# Reading a minibinder's interface with a DUF4136 protein

The surface this binder covers is an exposed strand edge, the adjoining sheet face and the C-terminal helix of a DUF4136 domain-containing protein from Cytophagales. The binder, 67 residues long, starts with its third strand paired along that edge.

Target sequence: MGLLIWKYQRSSWILLFILFVSTTQLWAQSNAAKVQAIDEVYRQARISISQKKWLSNHFTINLKRHNLNHSGYYHYSEKFYYALVTPSSPLLQLALVRREKENVDYQQEFLFNPEGKLIYFHEKQNDVKNHPYREVKVYFERGKLLVWNQSNQTDLRLKVGLSPKERVKIILKEARLLQKKLARQLEEM

Starting binder: MSKKIKTYYIKINGKKYKVVFIIEHISEKENSIDPDVYPAPDDEVEDKLFKLLDNYPSSIEEFAKNH

Modelled complex:
């Protein structure tokens, strides 16, 4: 009785453990595969850029007087890579944004899928000497956070008080604003 | 290739600024939009001016009409 019950209970516990491990692994593999697929879209986007397959717009603001000893220097640039679905309907593929503010350099990349949804965001924050303080890679599926990867170094000169969830809302809003900005640029051309 | 120049005159904190956008078709597939500001702004004005330029053309056109 006791030995048989112990053997049966042990087998049930082992089965539950195997089931738990198996479901956890399937979930982890699914997210990793989705991230890998998005990384491949990014790689293909960079190849398309190098092959000049897309139209590009370059917008630059340089307030020259602010290059005095790094205080108040203000530089902003963006590059949009896009295709035209119709002559008045751009499809933004990749947006590269750089801004320099208060001796910190921000570099951002926004990658869109063919449906015009943001799927990848990459941000680097560097000091004037180009040493990275923070790097964030964010992956999206259907407008929702999939993966948040952050190489954490606390930037003592820049404080980030927002949770990843709050930052995701801001990132998604900025992506929509960039798409609208491209459309407005094309109206002026 | 073509080149467009758009000029706006704005007033911030009692001081006049000339804002010039150079819009250029560099090649078949490449375009540029390059604002310049004369005179160069002070620190006080820099943030406000950047926001106007960043949202080109909507913000600068609207601001120029009201100022």

All structures and effects on binding here come from computation, and none has been measured. Edits are always to the binder, and each mutant is built on the incumbent, the best design so far.

## 1. P41Y/D42E/E46L

The backbone of loop residues P41 and D42 hydrogen-bonds to target R65, while E46 rests against target L63 and Y74. Is P41Y/D42E/E46L predicted to be a better, worse or equivalent binder?

Much worse, by prediction. The mutant cannot be placed reliably on the target, so contacts offer no explanation.

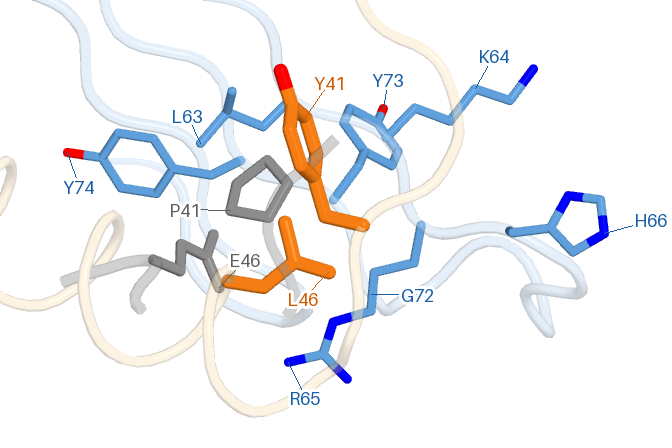
E46L and P41Y near target L63, R65 and Y74, with old side chains gray, new ones orange and target residues blue. These views use one predicted model apiece and draw its polar contacts as dashes; the text goes by what most predictions agree on, which may be fewer bonds.

## 2. K6R/D54F/Y56D

K6 and D54 form salt bridges with target E188 and K181 respectively, and Y56 lies against target F59 and E188. Gain, loss or no change from K6R/D54F/Y56D?

A large predicted loss. F54 finds target F59, I61 and Y76, but R6 bonds only to target E188's backbone and D56 merely grazes the target. The lost bridges and tyrosine packing may outweigh the new contacts.

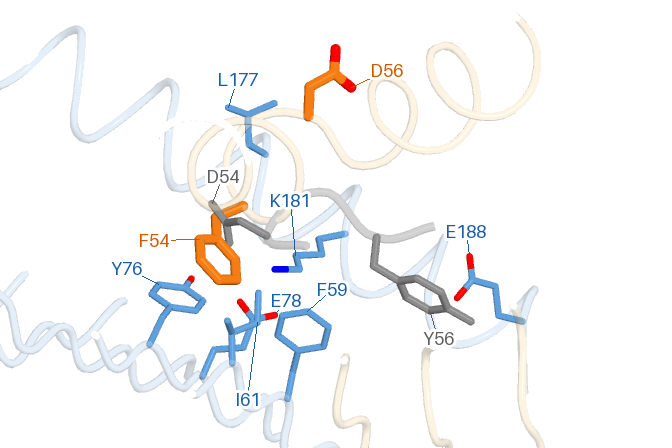
D54F and Y56D near target F59, I61, Y76 and K181.

## 3. P41Y/N55G/S58D

P41 contacts target R65 and H66, while N55 and S58 only brush target R184. How does P41Y/N55G/S58D bind compared with the incumbent?

It is predicted to bind more tightly and becomes the incumbent. Y41 lies against target L63, H66 and N67 and adds backbone hydrogen bonds, D58 forms a salt bridge with target R184, and G55 makes no lasting contact. Loop packing and charge pairing could both contribute.

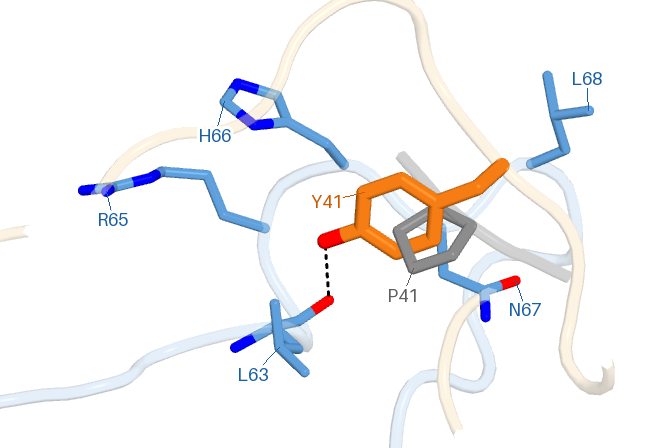
P41Y beside target L63, R65, H66, N67 and L68.

## 4. S32Y/P57R

S32 skims target H58, and P57 sits against target R184 and E188. How does S32Y/P57R fare?

It is expected to fare far worse. Y32 meets target H58, but R57 keeps only the contact with target R184. An arginine may be unwelcome beside that positive charge.

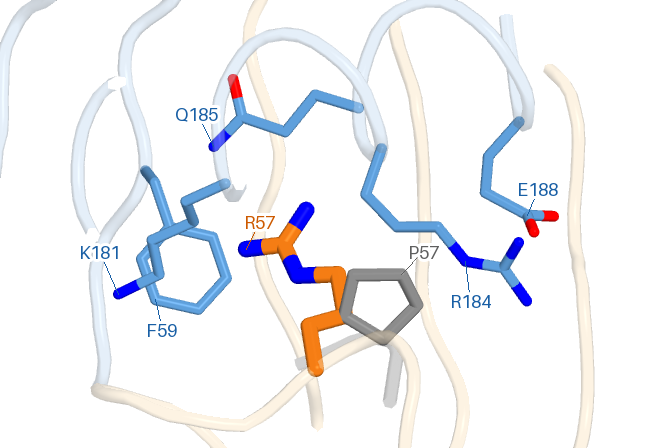
P57R near target K181, R184, Q185 and E188.

## 5. E46L

E46 now touches target L63 and G72 through Y74, and hydrogen-bonds to target N67 and nearby backbone. Is E46L better, worse or equivalent?

A better binder in the model, and the new incumbent. L46 nestles among target L63, K64, R65 and Y74. Leucine probably suits this partly nonpolar patch well enough to repay the lost hydrogen bonds. Both E46L and P41Y appeared in mutant 1, so a poor combination need not condemn each edit in it.

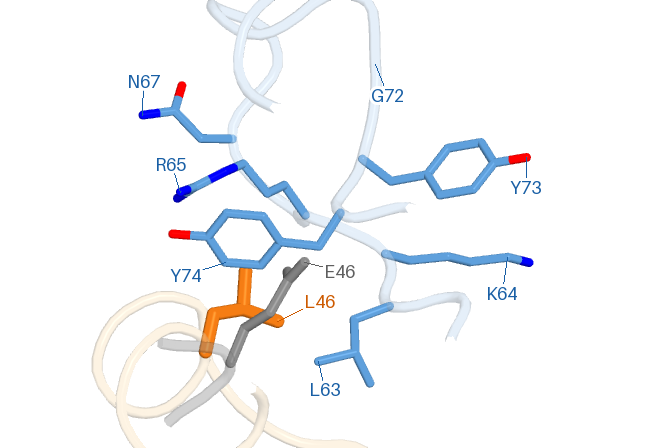
E46L among target L63, K64, R65 and Y74.

## 6. L46I/F50M/Y56I

L46 occupies that patch, F50 contacts target I61, L63, Y74 and Y76, and Y56 meets target F59 and E188. Gain, loss or no change from L46I/F50M/Y56I?

A large computed loss. I46 hardly reaches the target, M50 loses target Y76, and I56 has no stable partner. All remain hydrophobic, which suggests that shape matters too.

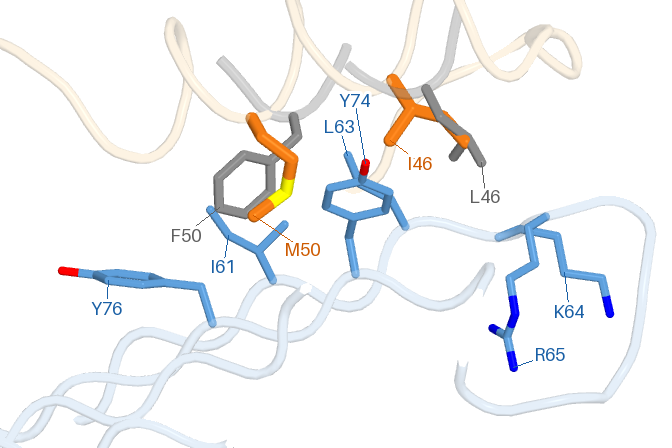
F50M and L46I near target I61, L63, Y74 and Y76.

## 7. D43Y

D43, on the first helix, lies against target R65 and H66 and hydrogen-bonds to the backbone of target H66 and N67. How does D43Y bind relative to the incumbent?

Far more weakly, the model predicts. The binder moves, leaving Y43 in glancing contact with target S71, Y74 and K101. A small acidic side chain seems to anchor this helix beside target R65 in a way tyrosine cannot.

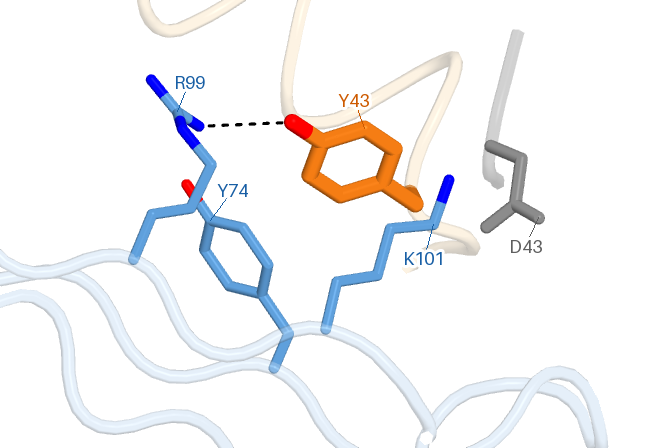
D43Y near target Y74, R99 and K101, with the old binder overlaid on the new pose.

## 8. P35V/D54P

P35, in the third strand, touches target I61, while D54 holds target K181 through a salt bridge and a backbone hydrogen bond. How does P35V/D54P fare?

It fares better in the prediction and takes over as incumbent. V35 still meets target I61. P54 gives up the bridge but keeps the backbone bond and settles against target I61 and Y76, while binder D43 gains a salt bridge to target R65. Valine's preference for strands and proline's compact packing may both help, though neither is tested alone.

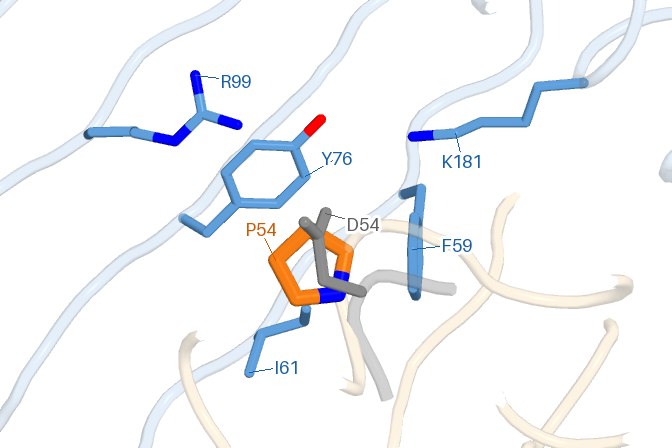
D54P near target F59, I61, Y76 and K181.

## 9. E28T

Loop residue E28 only grazes target L55. Is E28T better, worse or equivalent?

A much worse binder, as computed. T28 grazes the same residue, so the contacts do not explain the drop.

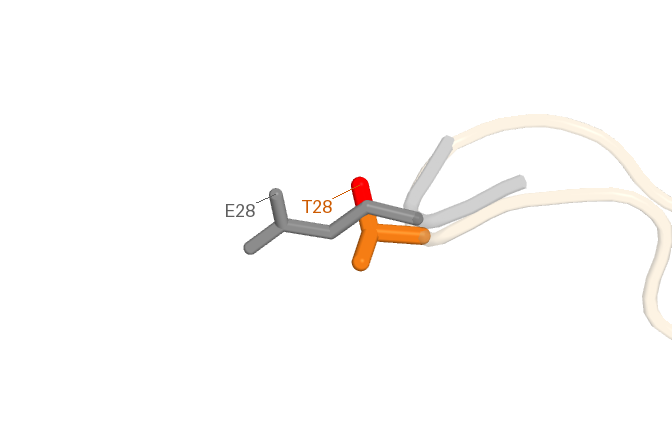
E28T, with no target residue near enough to draw.

## 10. I33V/L49E/D58A

I33 pairs with the target's strand and contacts its F59, Q185 and M189. L49 skims target L63, and D58 forms salt bridges with target K180 and R184. Gain, loss or no change from I33V/L49E/D58A?

A large modelled loss, with the binder repositioned. V33 keeps the pairing but loses target M189, E49 finds no regular partner, and A58 cannot form salt bridges. Lost packing and lost charge are both plausible causes.

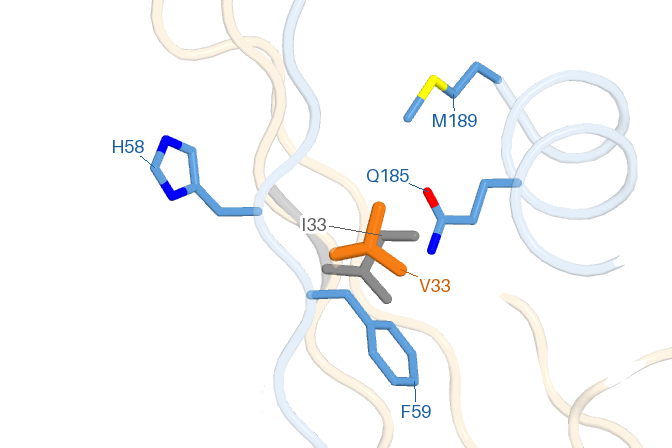
I33V near target H58, F59, Q185 and M189.

## 11. K29R/N31H/I33E

K29, N31 and I33 all pair with the target's strand. K29 also hydrogen-bonds to target K52's backbone and N31 to target N57, while I33 contacts target F59, Q185 and M189. How does K29R/N31H/I33E bind compared with the incumbent?

Predicted binding is far weaker. The pairing survives, but both extra hydrogen bonds go. E33 loses target Q185 and M189 and brings a negative charge near target E188, probably a poor exchange for isoleucine.

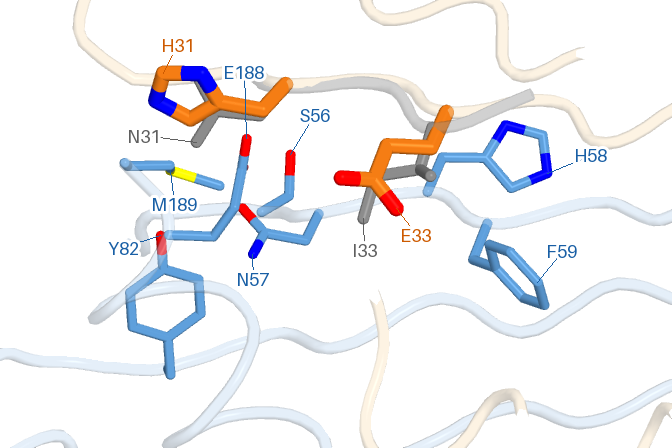
N31H and I33E near target N57, F59, E188 and M189.

## 12. D43I/Y56R

D43 forms a salt bridge with target R65 and a hydrogen bond with target N67, and Y56 leans on target F59. How does D43I/Y56R fare?

Far worse, according to the model. The binder settles differently, with I43 against target Y74 and R56 paired with target E188. The new salt bridge apparently cannot make up for the contacts surrendered.

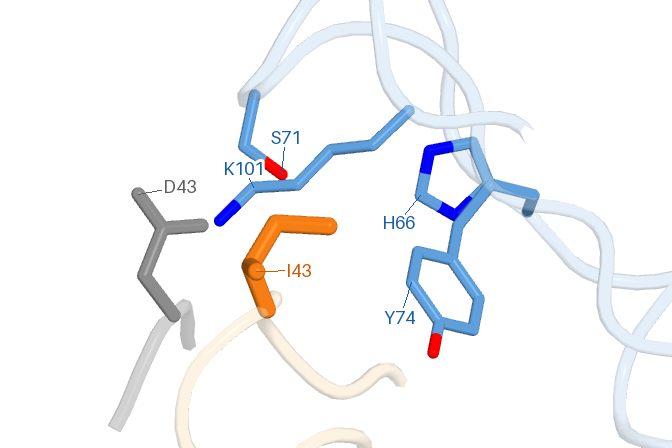
D43I near target H66, Y74 and K101, with the old binder overlaid on the new pose.

## 13. K6N/D43K

K6 pairs with target E188, and D43 with target R65. Is K6N/D43K better, worse or equivalent?

It is predicted to be much worse. N6 only hydrogen-bonds to target E188, and K43 lies against target L68. Both salt bridges are gone, and lysine is likely a poor neighbor for the target's arginine.

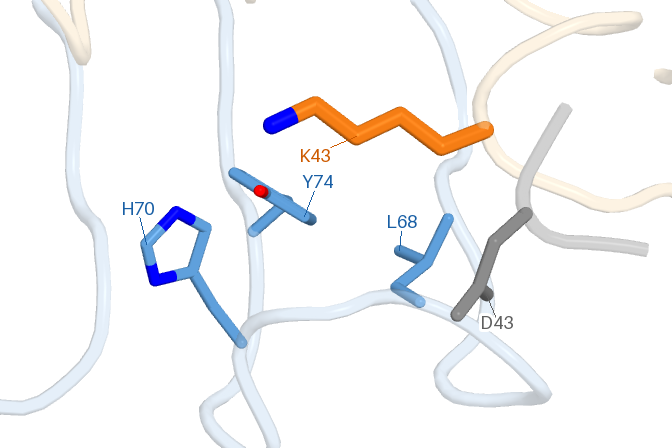
D43K near target L68, H70 and Y74, with the old binder overlaid on the new pose.

## 14. N31S

N31 pairs through its backbone with target S56 and H58, hydrogen-bonds to target N57 and touches target M189. Gain, loss or no change from N31S?

Essentially no predicted change, so the incumbent stays. S31 loses target N57 but keeps the rest, suggesting that the backbone pairing matters more than this side-chain bond.

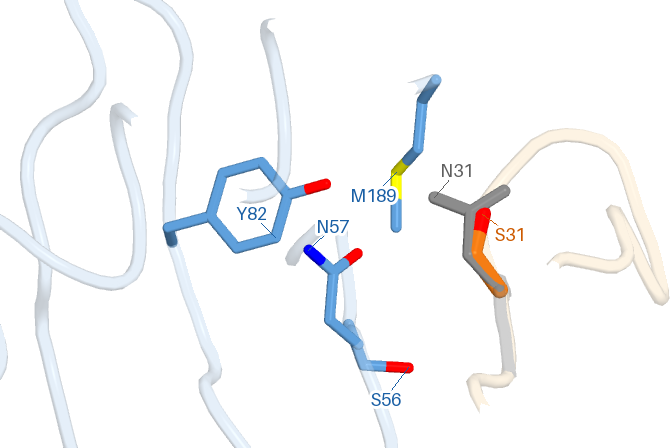
N31S near target S56, N57, Y82 and M189.

## 15. L53Y

L53, on the first helix, fits against target I61 and L63. How does L53Y bind relative to the incumbent?

It is expected to bind far more weakly. Y53 holds no consistent contact, and the binder slips into another position. The larger, polar-tipped ring probably does not fit the leucine's space.

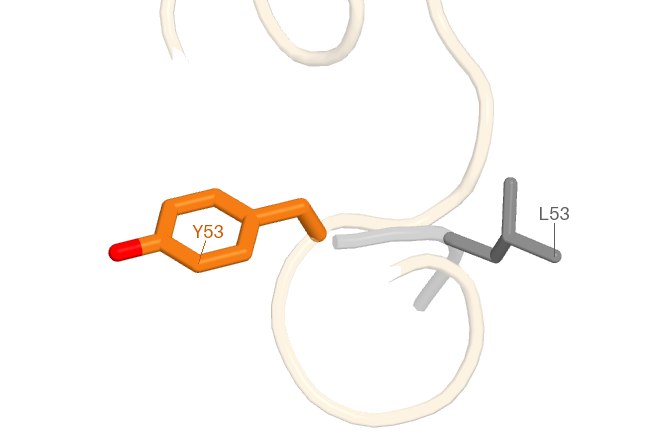
L53Y, with the old binder overlaid on the new pose and no target residue near enough to draw.

## 16. Y41M/L46Q

Y41 touches target L63, and L46 contacts target L63, K64, R65 and Y74. How does Y41M/L46Q fare?

Much worse in the computation. Both new residues still meet target L63, but Q46 trades its other partners for a hydrogen bond to target G72's backbone. This fits a preference for leucine at 46, although Y41M may share the blame.

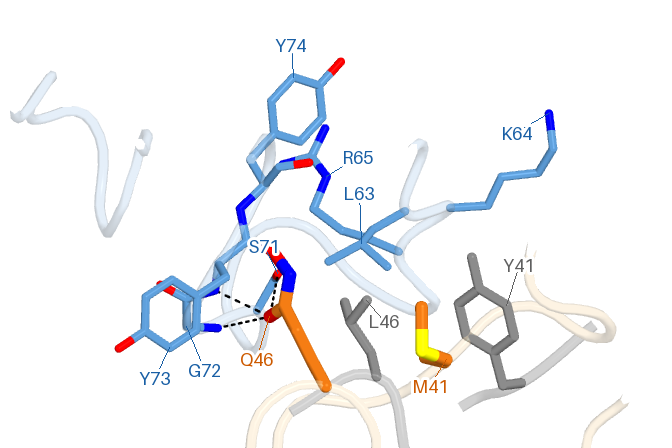
L46Q and Y41M near target L63, R65, G72 and Y74.

## 17. V35I/F50M/E61L

V35 touches target I61, and F50 spreads across target L63, Y74, H75, Y76 and K101. E61 pairs with target R184 but lies near the like charge of target E188. Is V35I/F50M/E61L better, worse or equivalent?

Far worse, by prediction. I35 adds target F59, but M50 retains only target Y74 and L61 forfeits the salt bridge. Those losses likely outweigh any relief from repulsion.

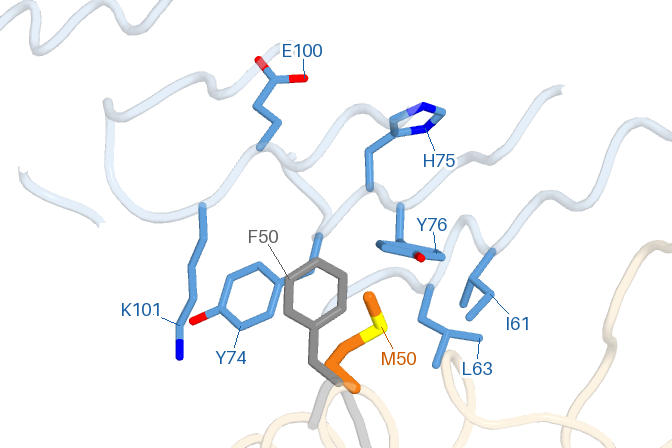
F50M near target L63, Y74, Y76 and K101.

## What the target asks of a binder

The best design is mutant 8, which carries P35V/P41Y/E46L/D54P/N55G/S58D. It is predicted to bind far better than the start, with a confidently modelled interface.

Final binder: MSKKIKTYYIKINGKKYKVVFIIEHISEKENSIDVDVYPAYDDEVLDKLFKLLPGYPDSIEEFAKNH

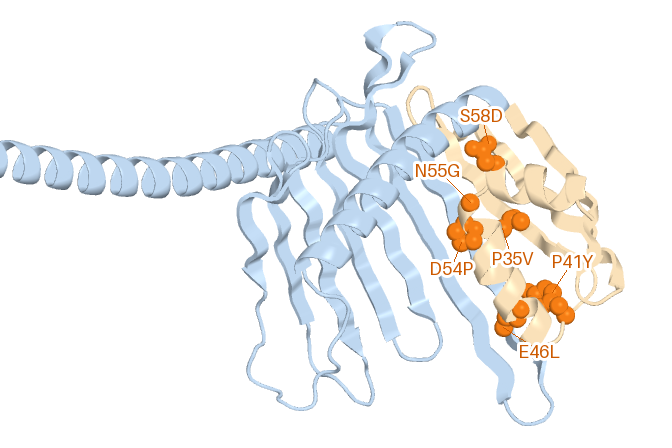
The final complex, with the target pale blue, the binder pale orange and side chains changed from the start as orange spheres.

The predictions favor a binder strand that pairs through positions 29, 31 and 33 with target S56, H58 and T60. Asparagine or serine serves at 31, while isoleucine at 33 reaches target F59 and M189.

Over the target's F59, I61, L63, Y74 and Y76, they favor well-fitted nonpolar and aromatic side chains. Single edits support the binder's L46 and L53. Evidence for its V35, Y41, F50, P54 and Y56 comes only from combined edits.

Around that patch, they favor complementary charges: aspartate at 43 for target R65 and, less certainly, acids at 58 and 61 for target R184 and lysine at 6 for target E188.

The predictions argue against tyrosine at 43 or 53 and, for unexplained reasons, threonine at 28. More tentatively, they discourage any other replacement of the binder's D43, an acid at 33, arginine at 57, and giving up the aromatic rings at 50 and 56.